What a binder needs on one face of a NIPSNAP domain

The target, a NIPSNAP domain-containing protein from Ketogulonicigenium vulgare, possibly one domain of it: MILEITSYTPHDGMAEAVLAHRKRGCDVRAAMGLPRGDVYLLVDGTGPVVRWLCQYPDRAAFDADMAARALSPDFAVQREEMGKLIAGFSREVFTKE

The starting binder, the paired variable domains of an antibody, with heavy chain HC and light chain LC: VH: QVQLLESGAVLARPGTSVKISCKASGFDFISQLYHWVKQRPGQGLEWIGGNIPLKGKTMYDPKFQGRVTITADTSTSTVFMELSSLRSEDTAVYYCARSENDAFAYWGQGTLVTVSS VL: DIQMTQSPSSLSASVGDRVTITCKASQDVYLYLSWYQQKPEKAPKSLIYYINQLEDGVPSRFSGSGSGTDYTLTISSLQPEDFATYYCLQTLSVINTFGGGTKVEIK

Predicted structure:
């Protein structure tokens, strides 16, 4: 079991726009036949206020998802639009122990 | 160990076709994104196209559209690039590469294609 | 298409020098910027992905930075094995684009 977490730091005043945009990103994923994942808003603690989480059965499934995103014109538009709204981005990948 | 092993150097005549190969090992072949990159003698790197074997999905730089075909054979874990209607400016080293973290993390050793006049 | 313009096209430096290479994109490429090292007659080697993340085994004297359209590769103290050509790559677009390269030569 693989868990992917992407974290988004909005530009000042852009938190709602980043949240809405990441939710639309889930729709683009579904249209591509990919798992939607789940969008979270930070309510307690520190760090990036918008996060997206997605689980994959194994590393091969995660790799295939990454490859599909990289060749998708629709997802390239999502990446470009999100980039205008954020000051920071990170990706972390975990294995379930 | 991730490895990409390309086929040997080719001498070709103008107007013919060449097909070169890139055999992958050390990871799950079909789930990855592979690329082909051209480098003319003394020149920089030029992206040709990419392929996902699992879905047969391929993208090409428009400069190469119509003359290049990228394919894969899952039974041999091999990606291919075929370049048709060869010209002198096609003389170059052709690299295969594999994506990781949206970068070209792994590279083949390169295949020299020489188009004789 | 996204154009990537590297500068300088070449530079001469001595061992121990701080070297800075710049890559300018025709539009913002966000985190989708990587750096490669290529020695004569060898395949390129990935150095940095996502602007500033070092590949495994890459010495800490290499660093990346940048945002918007301007990105920089820095070698803090040049070593003999660092004389090579360096390329940036954008992968924001499905049509990927390399910079023109920067040749680092011994002075």
């Amino acid at each position: 079991m693989i868990l992917e977490i992407t974290s988004y730091t909005p530009h000042d005043g852009m938190a709602e726009a980043v949240l809405a945009h990441r939710k639309r990103g889930c729709d683009v994923r579904a249209a591509m036949g990919l798992p939607r994942g789940d969008v979270y808003l930070l309510v307690d603690g520190t760090g990036p206020v918008v996060r997206w989480l997605c689980q994959y059965p194994d590393r091969a499934a995660f790799d295939a998802d990454m490859a599909a995103r990289a060749l998708s014109p629709d997802f390239a538009v999502q990446r470009e639009e999100m980039g205008k709204l954020i000051a920071g981005f990170s990706r972390e990948v975990f294995t379930k122990e | 160990q991730v490895q990409l092993l390309e086929s040997g150097a080719v001498l070709a005549r103008p107007g013919t076709s060449v097909k070169i190969s890139c055999k992958a090992s050390g990871f799950d072949f079909i789930s990855q994104l592979y690329h082909w990159v051209k480098q003319r003698p003394g020149q920089g790197l030029e992206w040709i196209g990419g392929n996902i074997p699992l879905k047969g999905k391929t993208m090409y730089d428009p400069k190469f559209q119509g003359r290049v075909t990228i394919t894969a054979d899952t039974s041999t874990s091999t990606v291919f690039m075929e370049l048709s209607s060869l010209r002198s400016e096609d003389t170059a080293v052709y690299y295969c590469a594999r994506s990781e973290n949206d970068a070209f993390a792994y590279w083949g050793q390169g295949t020299l294609v020489t188009v004789s006049s | 298409d996204i154009q990537m313009t590297q500068s300088p096209s070449s530079l001469s430096a001595s061992v121990g020098d701080r070297v800075t290479i710049t890559c300018k994109a025709s539009q913002d490429v966000y985190l989708y910027l990587s750096w490669y090292q290529q020695k004569p007659e060898k395949a390129p080697k990935s150095l940095i992905y996502y602007i500033n993340q070092l590949e495994d085994g890459v010495p800490s004297r290499f660093s990346g930075s940048g945002s918007g359209t301007d990105y920089t590769l820095t070698i803090s103290s040049l070593q003999p094995e660092d004389f090579a050509t360096y390329y940036c790559l954008q992968t924001l677009s499905v049509i990927n684009t390399f910079g023109g390269g920067t040749k680092v030569e011994i002075k």

Residues are numbered sequentially along each chain. Where do the two proteins meet? On the target, the site is mostly helical: Ala60, Asp63, Ala64, Ala67 and Leu71 lie along one stretch, Ser72 and Pro73 follow, and Arg79, Glu80 and Gly83 come after. Phe89 and Arg91 add a strand. HC covers the alanine-rich part with its first two binding loops, while HC Asp102, in the third, forms a salt bridge with target Arg91. LC covers the region from Leu71 to Phe89 and also reaches Arg91. Every structure and every outcome here is a model's computed opinion of the interface; nothing was measured at the bench. The starting design is the first current lead, and each variant is compared with the lead of its moment.

Should LC tyrosine 32 to alanine, together with LC valine 94 to aspartate, be considered a gain-of-binding variant? No, a large loss of binding is predicted. In the current lead, LC Tyr32 in the first light loop lies against target Arg79, and LC Val94 in the third touches target Leu71, Ser72 and Pro73. The model cannot place the variant dependably, so its new contacts cannot be read. One likely reason is that alanine gives up an aromatic ring while aspartate puts a charge beside greasy Leu71 and Pro73, but the two effects cannot be separated. The lead stays.

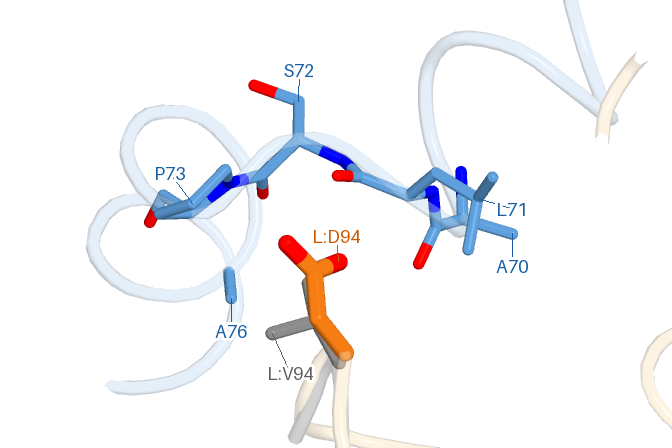
LC valine 94 to aspartate, laid onto the earlier design's pose, with the old side chain gray, the new one orange, and target Ala70, Leu71, Ser72, Pro73 and Ala76 blue. Here and below, any dashes link polar atoms that lie close in one sampled model; the discussion ignores those that don't recur across predictions.

Is HC glutamine 32 to asparagine expected to increase the affinity of the binder for the target? No; a decrease is expected. HC Gln32, in the first heavy loop, hydrogen-bonds to target Asp63 and lies against it. Asparagine keeps the same amide group on a shorter side chain, and only weak contact with Asp63 and Ala67 remains. Neighboring HC Ser31 also loses its contact with target Ala60. The shorter reach probably explains the loss of the bond. The lead is unchanged.

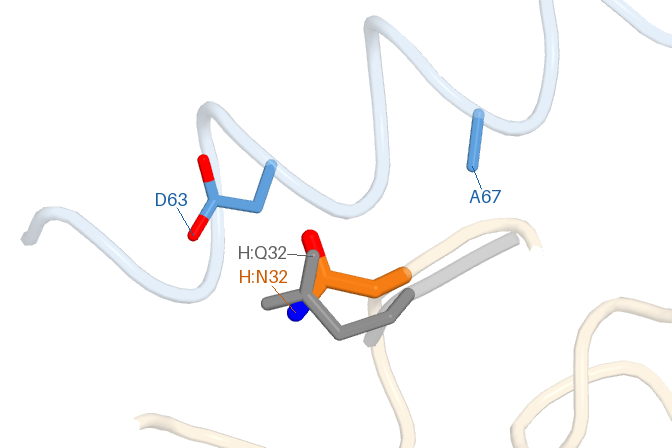
HC glutamine 32 to asparagine, with target Asp63 and Ala67.

Does LC valine 94 to threonine, made alone, tend to improve or spoil binding to the target? The prediction is that it tends to spoil it. Threonine is nearly the same size as valine and still touches target Leu71, Ser72 and Pro73. The one listed loss is distant: HC Ser31 no longer meets target Ala60. Perhaps threonine's polar hydroxyl suits this greasy patch less well than valine's methyl, though the contacts themselves do not show it. Valine stays in the lead.

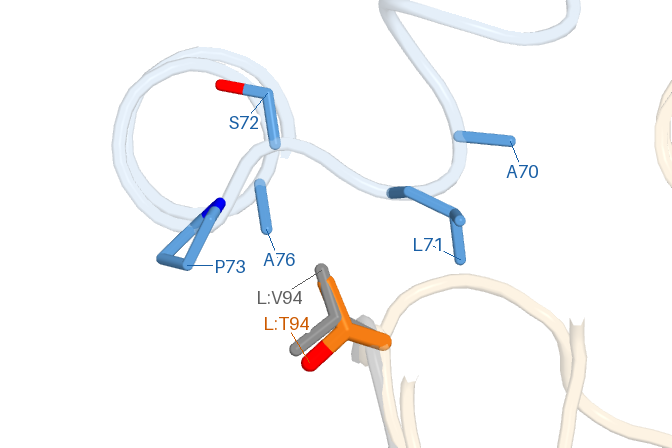
LC valine 94 to threonine, with target Ala70, Leu71, Ser72, Pro73 and Ala76.

Relative to the current lead, is a variant with HC glycine 50 to methionine, LC tyrosine 30 to tryptophan and LC leucine 92 to proline a tighter or a looser binder? Much looser, by prediction. HC Gly50, in the second heavy loop, has only slight contact with target Leu71. LC Tyr30 hydrogen-bonds to the backbone of target Glu80 and also touches Gly83 and Lys84. LC Leu92 touches Arg79 and Glu80, and its backbone bonds to Arg79. The variant has no dependable placement, so none of the three changes can be singled out. Two of them add considerable bulk, which may be hard to fit. None is kept.

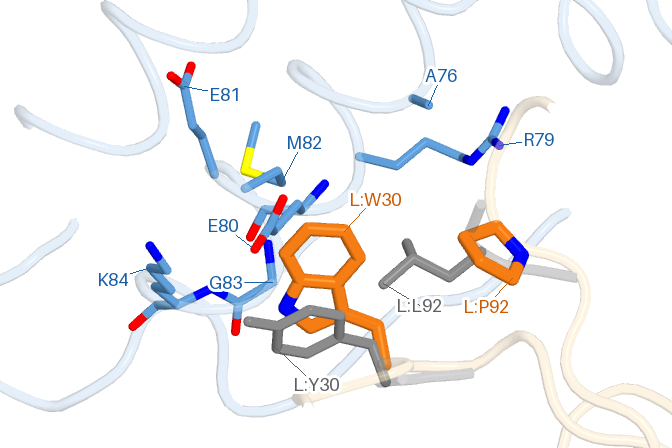
LC tyrosine 30 to tryptophan and LC leucine 92 to proline, laid onto the earlier design's pose, with target Ala76, Arg79, Glu80, Glu81, Met82, Gly83 and Lys84.

Would HC isoleucine 52 to leucine, LC leucine 31 to valine and LC asparagine 52 to aspartate make the binder better? Probably, yes: tighter binding is predicted. At HC position 52, in the second heavy loop, isoleucine touches target Ala67 and Leu71, while leucine touches Ala67 and Ala68. LC Val31 keeps the contact that Leu31 had with target Phe89. LC position 52 has no steady target contact before or after. The greasy character of both contacting positions is preserved, which fits the result, but credit cannot be divided among the three. All three changes are carried into the new current lead.

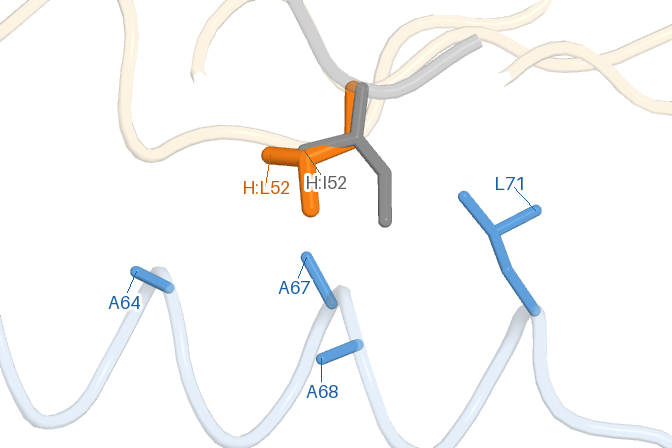
HC isoleucine 52 to leucine, with target Ala64, Ala67, Ala68 and Leu71.

Should LC leucine 92 to tryptophan be considered a gain-of-binding variant? No, it is predicted to lose a great deal of binding. Tryptophan still touches target Arg79, and the backbone bond to Arg79 survives. Around it, though, the light chain rearranges. LC Gln27 loses its hydrogen bond to target Glu80, and the bond to Arg91 passes from LC Tyr50 to LC Tyr32, while LC Tyr30 now bonds to the backbone of Gly83. Tryptophan's much larger ring may be what displaces these neighbors. Leucine remains.

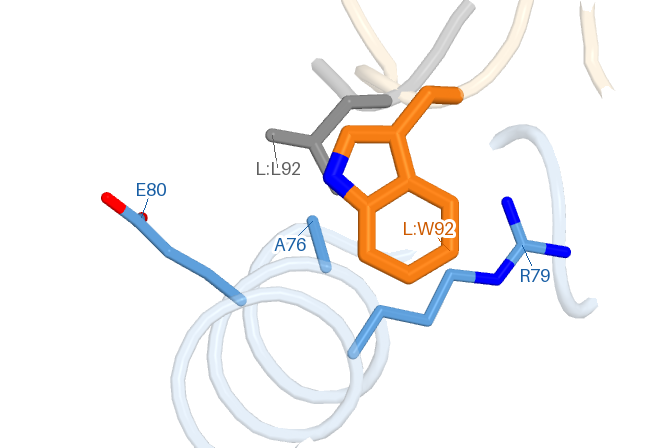
LC leucine 92 to tryptophan, with target Ala76, Arg79 and Glu80.

Is the pair HC leucine 33 to serine and LC valine 94 to leucine expected to increase affinity? No; a large decrease is expected. HC Leu33, in the first heavy loop, sits against target Ala67 and Leu71, and LC Val94 against Leu71, Ser72 and Pro73. The variant cannot be placed dependably. Serine is small and polar where leucine was greasy, a plausible cost, but the longer side chain at LC 94 could also contribute. The lead stands.

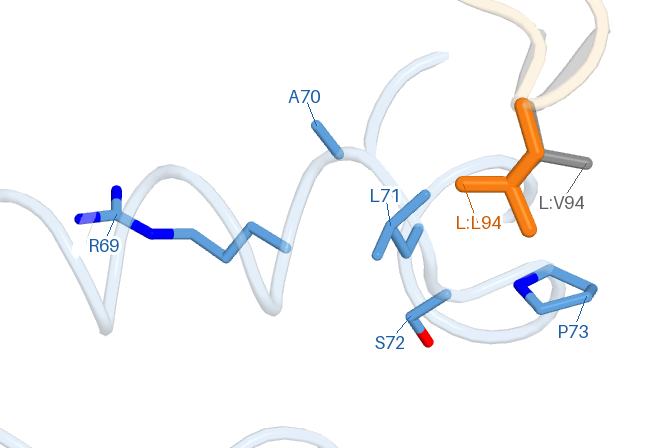
LC valine 94 to leucine, laid onto the earlier design's pose, with target Arg69, Ala70, Leu71, Ser72 and Pro73.

Does LC tyrosine 30 to alanine tend to improve or spoil binding? It seems to do neither, according to the prediction. The tyrosine touches target Glu80, Gly83 and Lys84; alanine keeps only faint contact with Arg79 and Gly83. Losing a whole aromatic ring at so little predicted cost suggests that the ring contributes little here. With no gain to record, the lead keeps its tyrosine.

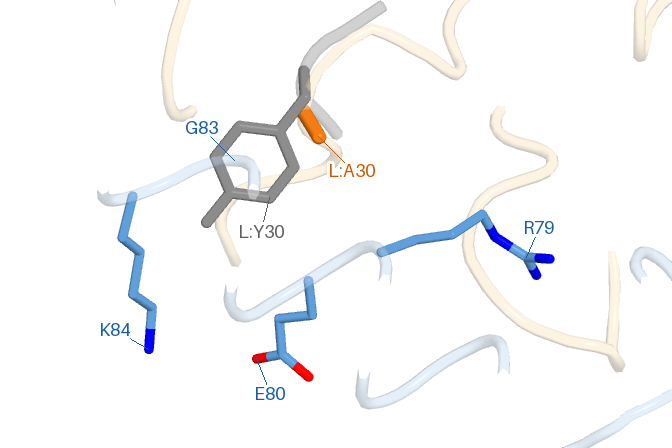
LC tyrosine 30 to alanine, with target Arg79, Glu80, Gly83 and Lys84.

Relative to the current lead, is the variant with LC valine 31 to tyrosine, LC tyrosine 32 to phenylalanine and LC valine 94 to threonine tighter or looser? Looser, the model predicts. It does gain contacts: LC Tyr31 bonds to the backbone of target Ala87 and touches Gly88 and Phe89, and HC Asp102 forms a salt bridge with Arg79. LC Phe32 still lies against Arg79, and LC Thr94 touches the same three residues as valine. The backbone bond from LC Leu92 to Arg79 disappears. Threonine at 94 was also unfavorable alone, so it may contribute, but the other two are not isolated. None is adopted.

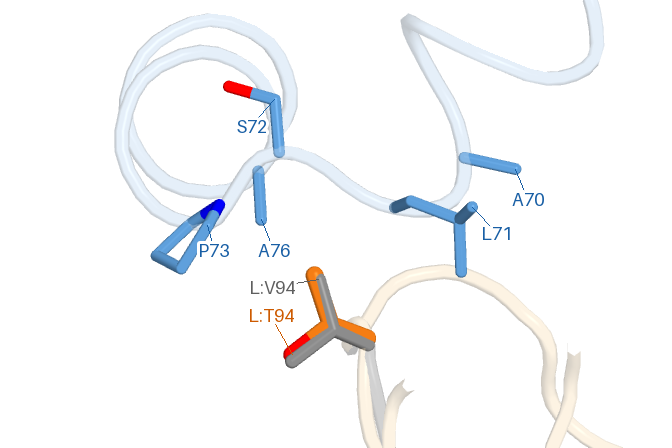
LC valine 94 to threonine within the triple variant, with target Ala70, Leu71, Ser72, Pro73 and Ala76.

Would HC aspartate 28 to tryptophan make the binder better? Probably not; it looks much worse in the prediction. This first-loop residue touches target Ala60 both before and after, so the listed contacts do not explain the drop. A large aromatic ring replacing a small charged side chain may simply be hard to accommodate. Aspartate stays.

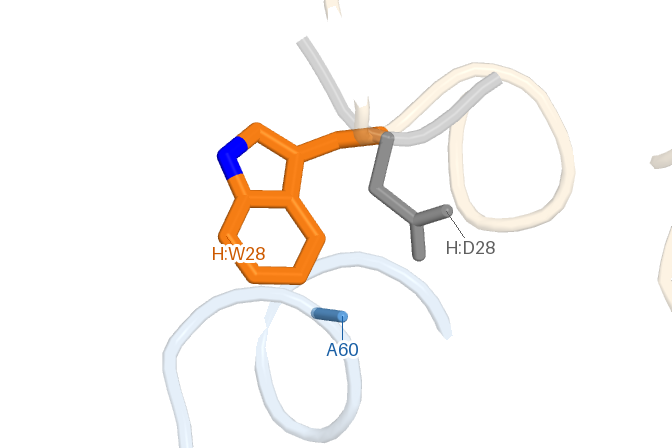
HC aspartate 28 to tryptophan, with target Ala60.

Should HC phenylalanine 104 to leucine with LC glutamine 53 to lysine be considered a gain-of-binding variant? Yes, a gain in binding is predicted. Yet neither position, one in the third heavy loop and one in the second light loop, has a steady target contact before or after. The contacts therefore offer no explanation, and the pair cannot be split. Both changes enter the new current lead.

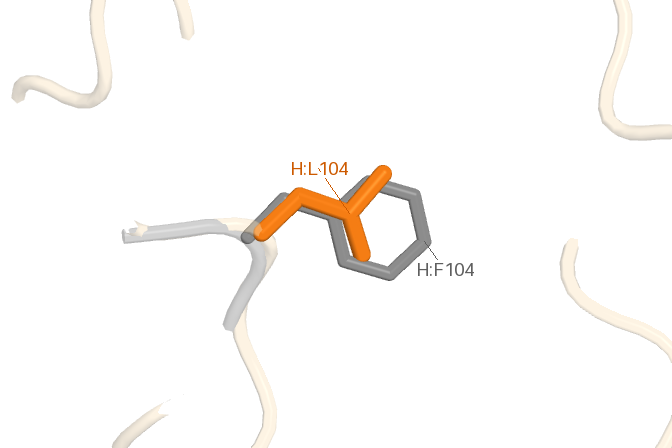
HC phenylalanine 104 to leucine, with no target residue close enough to be drawn.

Is LC threonine 91 to valine, combined with LC leucine 92 to glutamate, expected to increase affinity? No; a large decrease is expected. That may surprise you, because LC Glu92 gains a salt bridge with target Arg79 and keeps the backbone bond, while HC Met59 gains contact with Pro73. Position 91 has only slight contact with Arg79 either way. But Leu92 also lay against Glu80, and a negative charge near that negative residue may be unwelcome. The lead does not change.

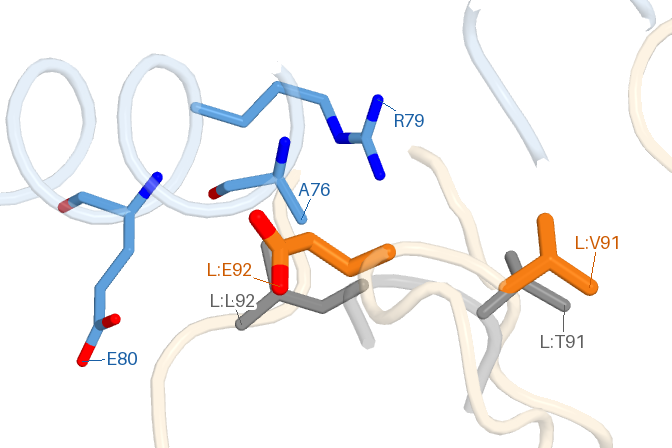
LC leucine 92 to glutamate and LC threonine 91 to valine, with target Ala76, Arg79 and Glu80.

Does HC methionine 59 to tryptophan tend to improve or spoil binding? It tends to spoil it, and the predicted loss is large. Methionine, in the second heavy loop, lies against target Leu71 in the current lead. The tryptophan variant has no dependable placement, so its contacts cannot be compared. Both side chains are greasy, which makes the ring's extra bulk the likelier problem. Methionine is kept.

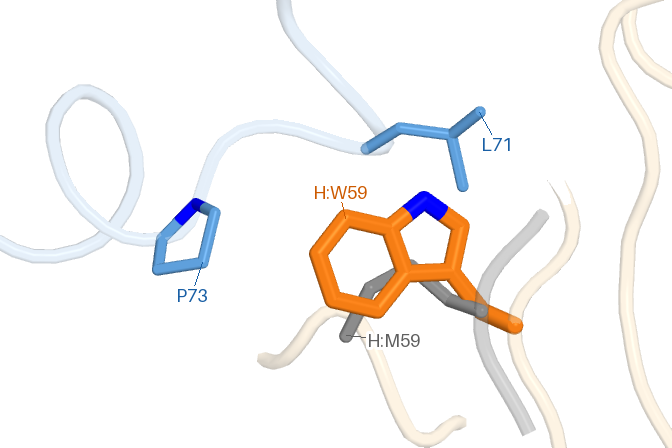
HC methionine 59 to tryptophan, with target Leu71 and Pro73.

Relative to the current lead, is the variant with HC leucine 52 to phenylalanine and HC lysine 57 to tyrosine tighter or looser? Neither; the predicted affinity is about the same. Phenylalanine touches target Ala64 as well as Ala67 and Ala68. Meanwhile, tyrosine loses lysine's hydrogen bond to the backbone of Leu71 and most of its contact there, and HC Met59 leaves Leu71 too. Gains and losses may roughly cancel. Neither change is carried forward.

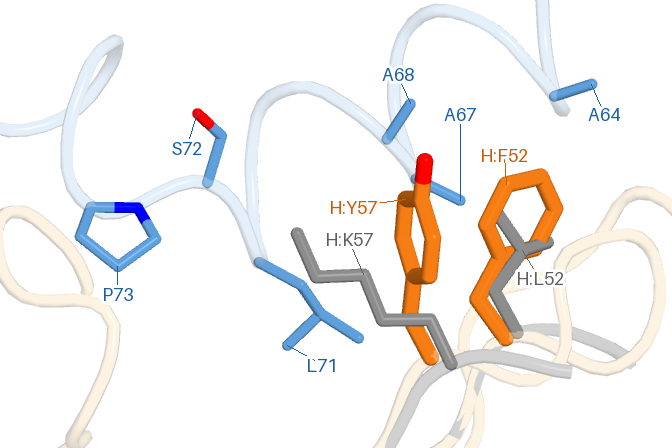
HC leucine 52 to phenylalanine and HC lysine 57 to tyrosine, with target Ala64, Ala67, Ala68, Leu71, Ser72 and Pro73.

Would HC leucine 52 to proline, LC tyrosine 30 to alanine and LC tyrosine 50 to tryptophan make the binder better? Probably not; it looks worse in the prediction. Proline keeps contact with target Ala67 but not Ala68. LC Ala30 has no steady contact, and LC Trp50 lies against Arg91 where tyrosine had hydrogen-bonded to it. HC Lys57 also loses its contact with Leu71. Alanine at LC 30 looked neutral alone, so suspicion falls more on the other two, without deciding between them. The lead remains.

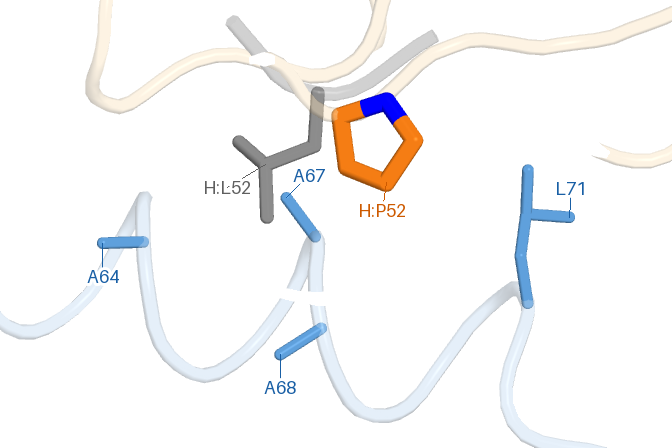
HC leucine 52 to proline, with target Ala64, Ala67, Ala68 and Leu71.

Should LC tyrosine 30 to isoleucine be considered a gain-of-binding variant? Yes, it is predicted to gain binding. Isoleucine touches target Arg79 and Gly83, where tyrosine touched Glu80 and Gly83, and LC Tyr32 gains a hydrogen bond to Arg79. The exchange has costs: LC Gln27 loses its bond to Glu80, and LC Leu92 loses its backbone bond to Arg79. A compact, greasy side chain may suit this spot better than either a polar-tipped ring or a tiny alanine. Isoleucine joins the lead.

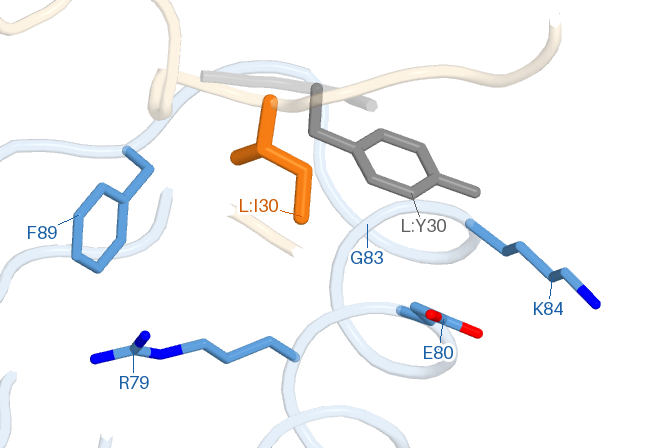
LC tyrosine 30 to isoleucine, with target Arg79, Glu80, Gly83, Lys84 and Phe89.

This variant is the overall best, predicted to bind far better than the starting design. It carries HC Leu52 and Leu104, and LC Ile30, Val31, Asp52 and Lys53: VH: QVQLLESGAVLARPGTSVKISCKASGFDFISQLYHWVKQRPGQGLEWIGGNLPLKGKTMYDPKFQGRVTITADTSTSTVFMELSSLRSEDTAVYYCARSENDALAYWGQGTLVTVSS VL: DIQMTQSPSSLSASVGDRVTITCKASQDVIVYLSWYQQKPEKAPKSLIYYIDKLEDGVPSRFSGSGSGTDYTLTISSLQPEDFATYYCLQTLSVINTFGGGTKVEIK

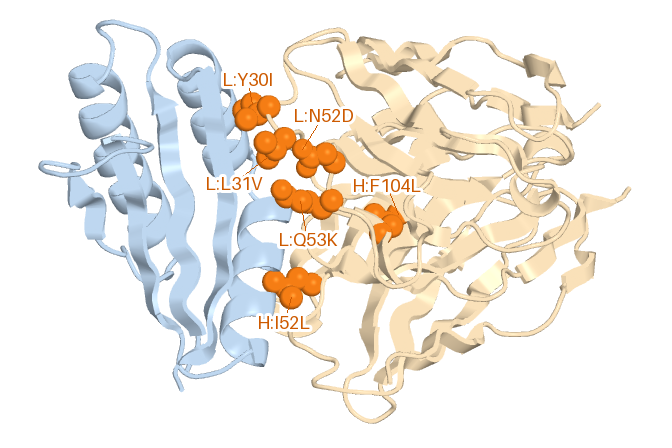
The whole final complex, with the target pale blue, the binder pale orange, and the side chains that differ from the start shown as orange spheres.

So what does this target want from a binder? Along Ala60 to Leu71, the predictions favor side chains that fit closely without crowding. HC 52 wants a greasy residue: leucine came in with an improving group, phenylalanine was neutral alongside a second change, and proline appeared only in a weaker group. Keep HC Met59 and avoid tryptophan there, as at HC 28. HC Leu33 is worth keeping against Ala67 and Leu71, though serine was tried only in company. At HC 32, glutamine's length matters for reaching Asp63.

Around Leu71 and Pro73, LC 94 favors valine; threonine looks worse even alone, while aspartate and leucine failed only in combinations. Near Arg79 and Glu80, LC 92 favors leucine. Avoid tryptophan, and be wary of glutamate, whose new salt bridge did not rescue its pair. LC 30 favors isoleucine, tolerates alanine, and does not need tyrosine.

Finally, the target's arginines call for polar or charged partners. In the final model, LC Tyr32 bonds to Arg79, while LC Tyr50 and HC Asp102 hold Arg91. LC Val31 covers Phe89. These four look worth keeping, though no variant tests any of them alone. And remember the salt bridge at LC 92: a new contact is not, by itself, a predicted gain.